The target is a DUF86 domain-containing protein.

Target sequence: MPRSDSERLEDALAAAQAAVSFAGALTLDELRADHLTLAALKYELLVLGEAVGGLSDSVRQSAPDLPWSQLRGLRNVVTHEYFRVSPSILHQVVTVDLPALIPRLDVLLDERQRYA

Starting minibinder sequence: SALKAYLNSPEYDAKIEDVKDKMRPIIRELEAHPDADNSELIPRLFALAHTLRTLLTARKKANQ

Predicted structure:
Amino acid sequence: MPRSDSERLEDALAAAQAAVSFAGALTLDELRADHLTLAALKYELLVLGEAVGGLSDSVRQSAPDLPWSQLRGLRNVVTHEYFRVSPSILHQVVTVDLPALIPRLDVLLDERQRYA
Amino acid sequence: SALKAYLNSPEYDAKIEDVKDKMRPIIRELEAHPDADNSELIPRLFALAHTLRTLLTARKKANQ
Repeated sequence: MPRSDSERLEDALAAAQAAVSFAGALTLDELRADHLTLAALKYELLVLGEAVGGLSDSVRQSAPDLPWSQLRGLRNVVTHEYFRVSPSILHQVVTVDLPALIPRLDVLLDERQRYA
Repeated sequence: SALKAYLNSPEYDAKIEDVKDKMRPIIRELEAHPDADNSELIPRLFALAHTLRTLLTARKKANQ
């Protein structure tokens, strides 16, 4: 079912926020030991990657400094390479990369909703 | 509200724990056999993860 750019940005933002909510306050040692949270986090990264992969060129061109290809690649990493994403990388993603991404997604979503 | 009371009830807690309990053996199987064909296990795990997110989100929204 096709989704609009606004809907896909909402999906991406919700997934990033959920990931930070699940794991953003954990230490690396806590995350490494929490196999359930790791699985939930990988699911949210799948959702994020799929949402970004469906965004139009217009959205990507409006924020060309964002790592669009890396974000789109998350789907393949968490499904085909489930074990390659180490807890230390996931911890960096949830404590640094996603908190930095969230406000950028907020701005993009706000811009799209002004014309929806 | 009746919905807020239900979402914070032991019955709802039990639904959340049931989903987690279903996820745990899949996670153990995946970890025990990282080189196996996981084409069915990963989608099953992620369907449960989606359910878990839905249950937790409903409670969070009701408590805001």

All structures and binding changes described here are computed predictions, not laboratory measurements.

The first mutant combines K20R and I27F in the binder's second helix. Lys20 rests against the target's Leu36, and Ile27 against its His35, Leu36 and Ala39. Would this mutant be expected to bind less well than the starting design?

Result: Yes, its predicted binding is far weaker, and the starting design stays. No reliable bound arrangement emerges, so there are no new contacts to inspect. A phenylalanine ring may be too bulky for the space isoleucine fills, but the effects of the two substitutions cannot be separated.

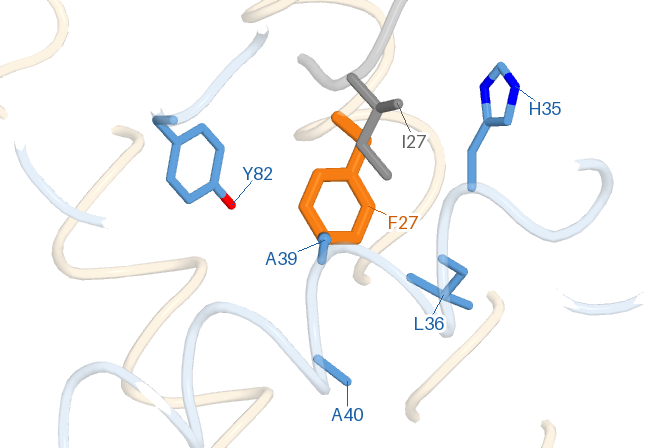
I27F is shown with the old side chain in gray, the new one in orange, and target residues including His35, Leu36 and Ala39 in blue. Only one of the repeated predictions is pictured each time, with dashes for its possible hydrogen bonds; only those that persist from model to model count as bonds in the text.

Ala49, in the binder's third helix, sets its methyl group against the target's Tyr43. What happens to binding if we go with A49L?

Result: Predicted binding gets weaker, so alanine stays. Leu49 touches the target's Ala39 and Ala40 as well as Tyr43, but the binder's Ile42, Leu45 and Phe46 lose contact with the target's Tyr82, Ala39 and Lys42, respectively. The larger side chain probably props the helix away from the target, gaining local contact at its neighbours' expense.

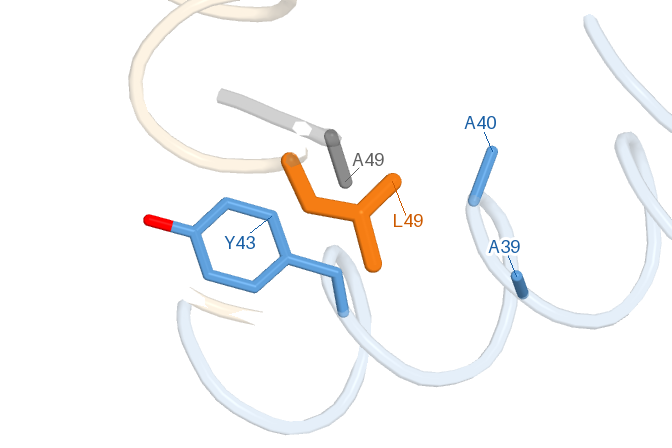
A49L is shown with the target's Ala39, Ala40 and Tyr43.

K20R changes the binder's lysine beside the target's Leu36, while A49E places an acidic group where alanine meets the target's Tyr43. Does this pair weaken or strengthen the association?

Result: It greatly weakens the modelled association and is discarded. The binder cannot be placed with confidence. Glutamate, like leucine, may be too large for position 49, and burying a charge is costly, though K20R could also contribute.

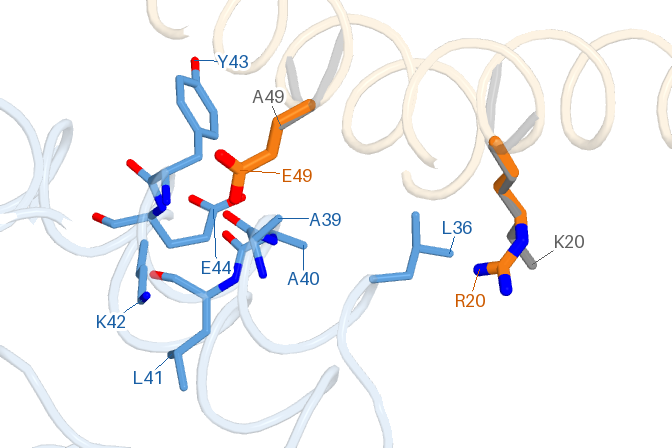
A49E and K20R are laid onto the earlier design's pose, near target residues including Leu36, Ala40 and Tyr43.

Arg53, in the binder's third helix, lies against the target's Phe22 and Glu44 and forms a salt bridge with the latter. What is R53I likely to do to binding?

Result: It is predicted to diminish binding, and arginine is retained. Ile53 touches the target's Phe22, Ala40, Tyr43 and Glu44. Elsewhere, the binder's Lys60 gains a hydrogen bond to the target's Ser21, while its Ile27 loses the target's Ala39. The added contacts apparently cannot make up for leaving Glu44 without its positive partner.

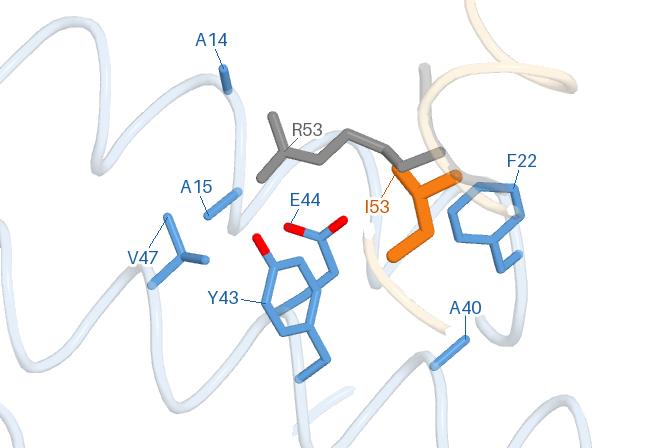
R53I is shown among target residues including Phe22, Tyr43 and Glu44.

Glu31, in the binder's second helix, touches and hydrogen-bonds to the target's His35. Leu45, in the third, contacts the target's Ala39 and Tyr82. Can a mutant with E31M and L45V out-bind the best design so far?

Result: Yes, in the prediction it can, and both substitutions are carried forward. Met31 lies against His35 without the hydrogen bond, and Val45 only grazes Ala39. Methionine may suit the histidine ring, or the smaller valine may let the helices settle better. The contacts alone do not explain the gain, and neither substitution can be credited separately.

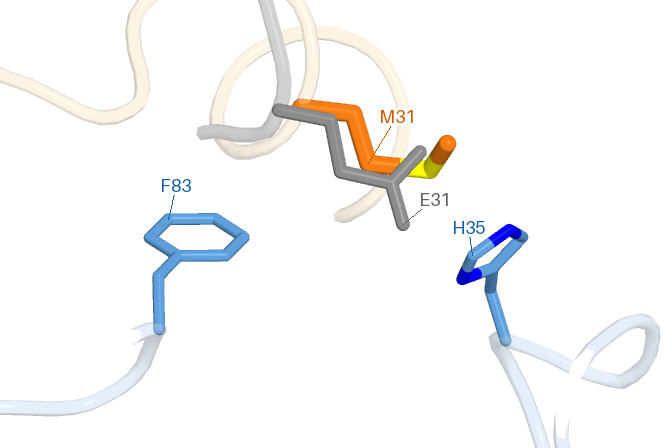
E31M is shown with the target's His35 and Phe83.

Leu52, in the binder's third helix, makes light contact with the target's Phe22 and Leu36. Does L52A reduce how well the binder holds onto the target?

Result: Yes, the predicted hold is sharply reduced, with no dependable binding position, so leucine stays. Such faint contacts hardly account for so large a loss. Leucine may help complete the hydrophobic edge of the interface or support the binder's own helices, and alanine would be too short for either job.

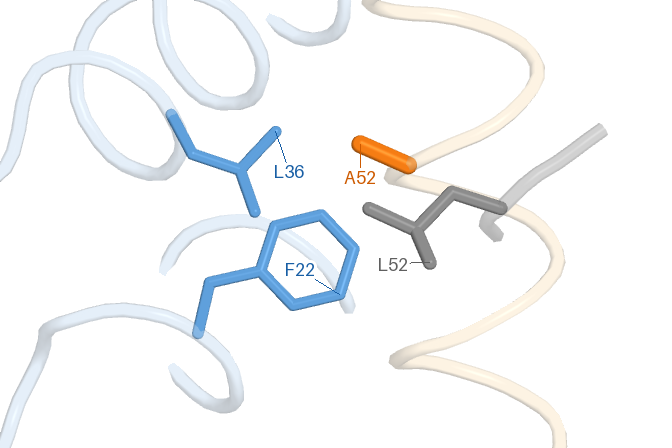
L52A is shown with the target's Phe22 and Leu36.

I42V and A49L shorten one side chain and enlarge another in the binder's third helix. Ile42 contacts the target's Thr79 and Tyr82, and Ala49 its Tyr43. Would binding be expected to be poorer than with the best design so far?

Result: Yes, it is expected to be much poorer, and the pair is dropped. The modelled complex is too uncertain to read. A49L was already unfavourable alone in the starting design, so crowding there is plausible. Trimming Ile42, or the substitutions adopted since then, may add to the penalty.

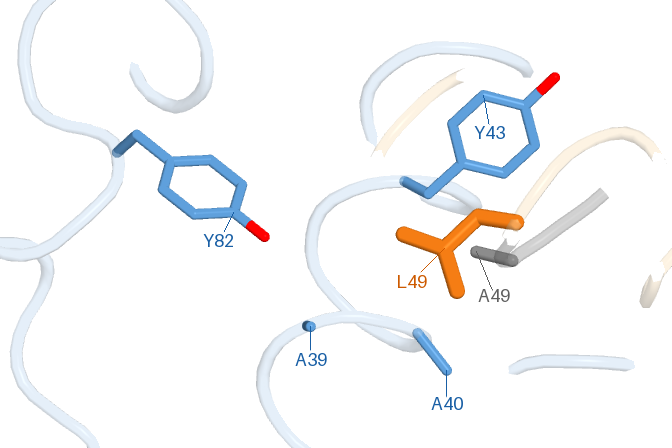
A49L is shown with the target's Ala39, Ala40, Tyr43 and Tyr82.

The binder's Arg53 now touches the target's Ala18, Phe22 and Glu44, and still forms its salt bridge. What happens to binding if we put an aromatic ring there with R53F?

Result: Computed binding gets far weaker, and the mutant is set aside without a convincing docked structure. Neither phenylalanine nor isoleucine can pair with the charge on Glu44, which suggests that this spot needs more than hydrophobic surface. The rigid ring may also be harder to accommodate.

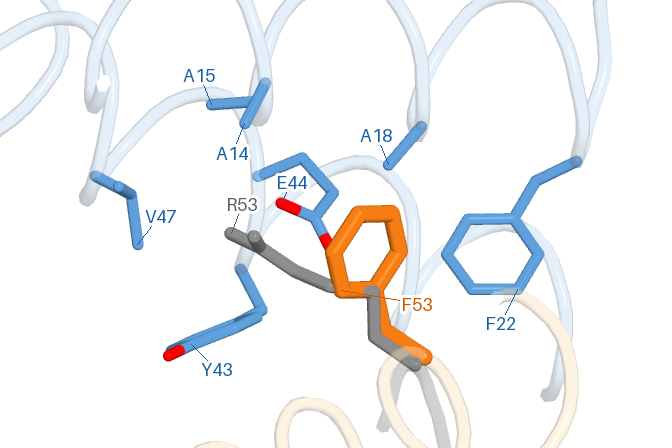
R53F is laid onto the earlier design's pose, near target residues including Ala18, Phe22 and Glu44.

Asp35 sits in the loop between the binder's second and third helices and has no lasting contact with the target. Does D35E weaken or strengthen the association?

Result: It does neither to any clear degree in the prediction, so aspartate stays. Glu35 likewise forms no persistent contact. Keeping the charge while adding one methylene group probably changes little that the target encounters.

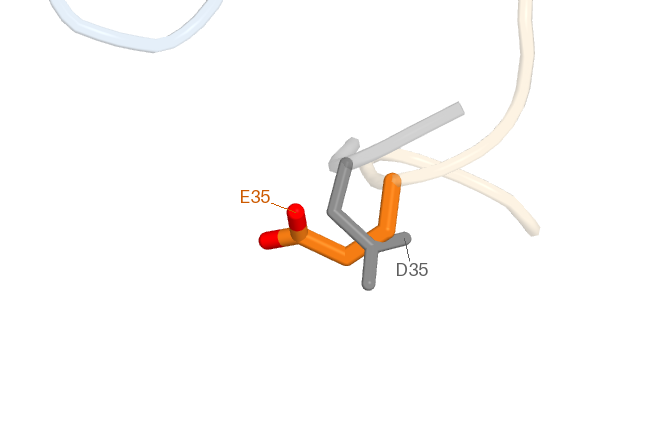
D35E is shown with no target residue close enough to be drawn.

The binder's Lys20 lies against the target's Leu36, and its loop residue Asn38 brushes the target's Phe83. What are K20R and N38R together likely to do to binding?

Result: They are expected to diminish it greatly, and neither is kept. No trustworthy arrangement is available to show why. Large charged groups may fit poorly beside these hydrophobic residues. All three mutants containing K20R fare badly, which casts suspicion on it, but each also carries another substitution.

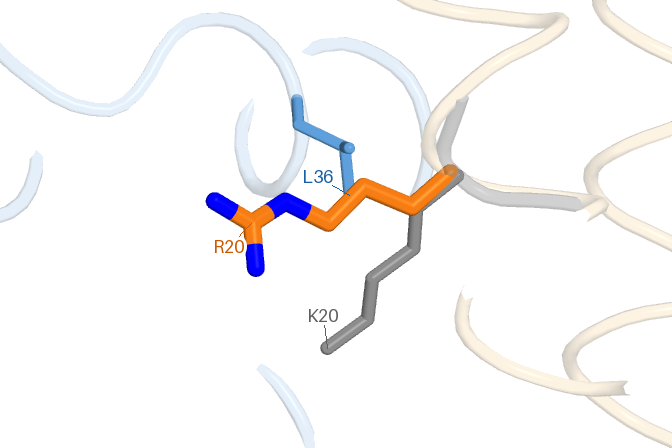
K20R is laid onto the earlier design's pose beside the target's Leu36.

Pro25 lies within the binder's second helix and makes no regular contact with the target. Can the P25A mutant out-bind the best design so far?

Result: Yes, it is predicted to, and P25A joins E31M and L45V. Ala25 does not engage the target either, and the binder's Arg24 loses a contact with the target's Leu36, so the contacts offer no explanation. Proline lacks the backbone amide hydrogen used in helical hydrogen bonding, whereas alanine favours helices. The substitution may therefore steady the helix that presents Ile27 and its neighbours.

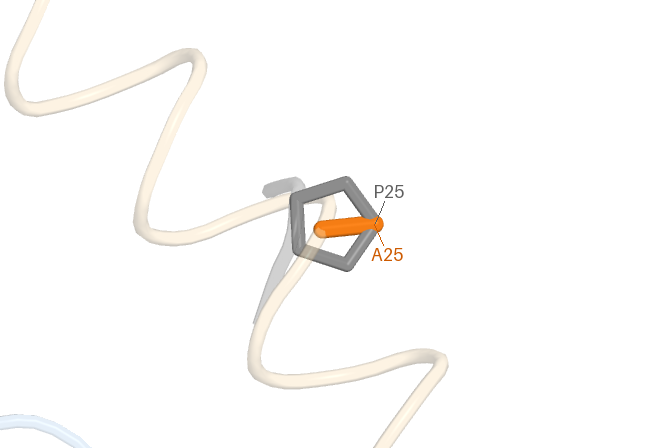
P25A is shown with no target residue near enough to appear.

The binder's Leu52 now just skims the target's Phe22. Does introducing a negative charge with L52E reduce the binder's hold?

Result: Yes, the modelled hold is greatly reduced, and leucine again stays. The binder finds no well-defined position on the target. With alanine and glutamate both faring badly, position 52 seems to need a side chain that is both sizeable and nonpolar.

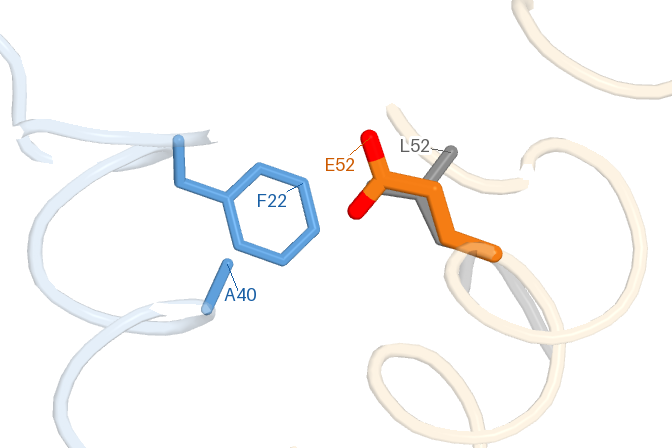
L52E is laid onto the earlier design's pose, with the target's Phe22 and Ala40.

Glu29, in the binder's second helix, has no consistent contact with the target. Would the E29I mutant be expected to bind less well than the best design so far?

Result: No, its predicted binding is comparable, and the substitution is not adopted. Ile29 also stays off the interface, although the binder's Leu30 loses contact with the target's Tyr82. Added hydrophobic surface presumably offers little when it has no partner on the target.

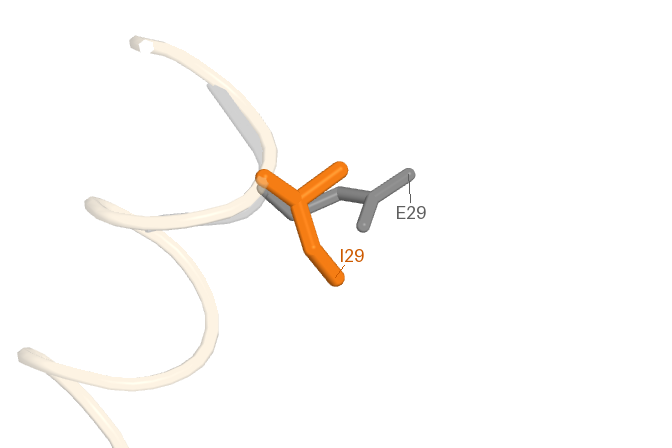
E29I is shown with no target residue within drawing distance.

Pro43 sits early in the binder's third helix, without a stable contact to the target. What happens to binding if we go with P43A?

Result: Predicted binding improves, and P43A is carried forward. Ala43 picks up no lasting contact, so the benefit appears indirect. As at position 25, replacing proline may give a more regular helix, here the one that holds Ile42 and Phe46 against the target's Tyr82.

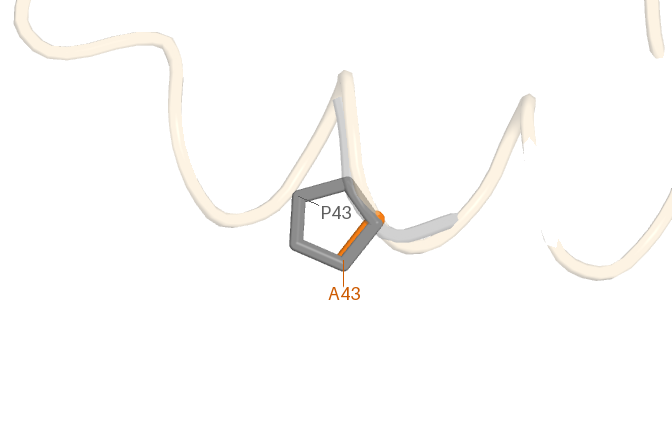
P43A is shown with no target residue close enough to include.

Ile27, in the binder's second helix, now nestles against the target's His35 and Ala39. Does I27S weaken or strengthen the association?

Result: It severely weakens the predicted association, so isoleucine stays. Ser27 scarcely reaches either residue, and new contacts from the binder's Met23 and Arg24 to the target's Ala40 and Leu36, respectively, do not compensate. A small polar side chain probably leaves this patch underfilled. The earlier mutant containing I27F hints at an upper size limit too, though it also carried K20R.

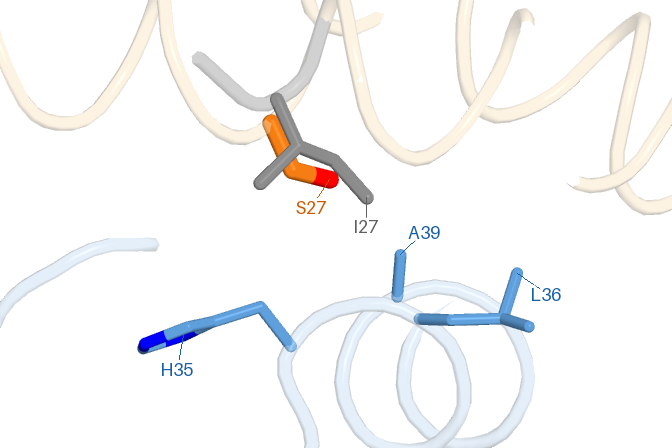
I27S is shown with the target's His35, Leu36 and Ala39.

His50, in the binder's third helix, both leans on the target's Tyr43 and hydrogen-bonds to it. What is H50V likely to do to binding?

Result: It is expected to diminish binding greatly, and histidine is kept. Val50 still touches Tyr43, but its side chain cannot hydrogen-bond, and the binder's Arg53 loses its close packing against the target's Glu44. Histidine probably supplies a useful polar link while helping to position the next turn of the helix.

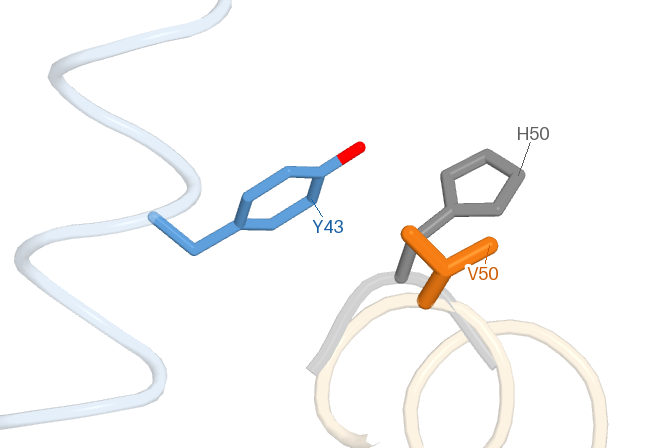
H50V is shown with the target's Tyr43.

The best design overall carries P25A, E31M, P43A and L45V. It is predicted to bind far better than the starting design, and its interface is modelled with confidence.

Final sequence: SALKAYLNSPEYDAKIEDVKDKMRAIIRELMAHPDADNSELIARVFALAHTLRTLLTARKKANQ

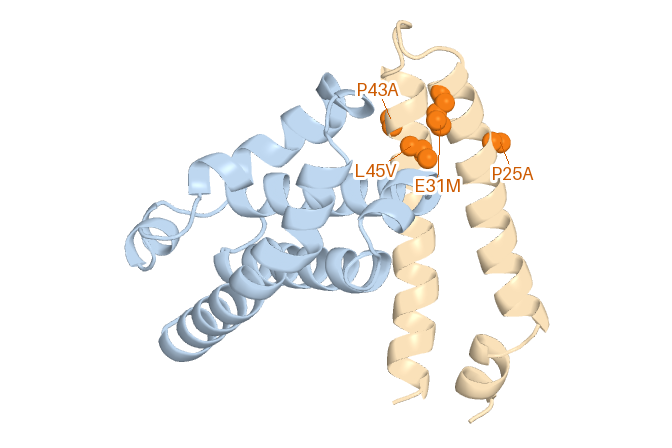
The whole final complex is shown with the target in pale blue, the binder in pale orange and the side chains that differ from the start as orange spheres.

The predictions favour a binder that lays two helices across a largely nonpolar surface and adds specific polar links. On the second helix, they favour a medium-sized hydrophobic residue, Ile27, against the target's His35 and Ala39. Around it, the binder's Lys20 and Met23 cover the target's Leu36, while its Leu30 and loop residue Pro34 meet the target's Phe83. Met31, beside the target's His35, is supported only as a pair with Val45.

On the third helix, Phe46 sits among the target's Lys42, Tyr43, Leu46 and Tyr82, with the binder's Ile42 also touching Tyr82, although neither is tested alone. The favoured binder residues further along are a small Ala49 and a hydrogen-bonding His50 at the target's Tyr43, a positive Arg53 opposite its Glu44, and a sizeable nonpolar Leu52, which joins Leu56 against the target's Phe22.

The predictions argue against enlarging binder position 49, making 27 small and polar, shrinking or charging 52, and trading the polar links at 50 and 53 for hydrophobic contact. K20R remains suspect. Away from the interface, they favour alanine over proline at 25 and 43, probably because regular helices present the contacting side chains better.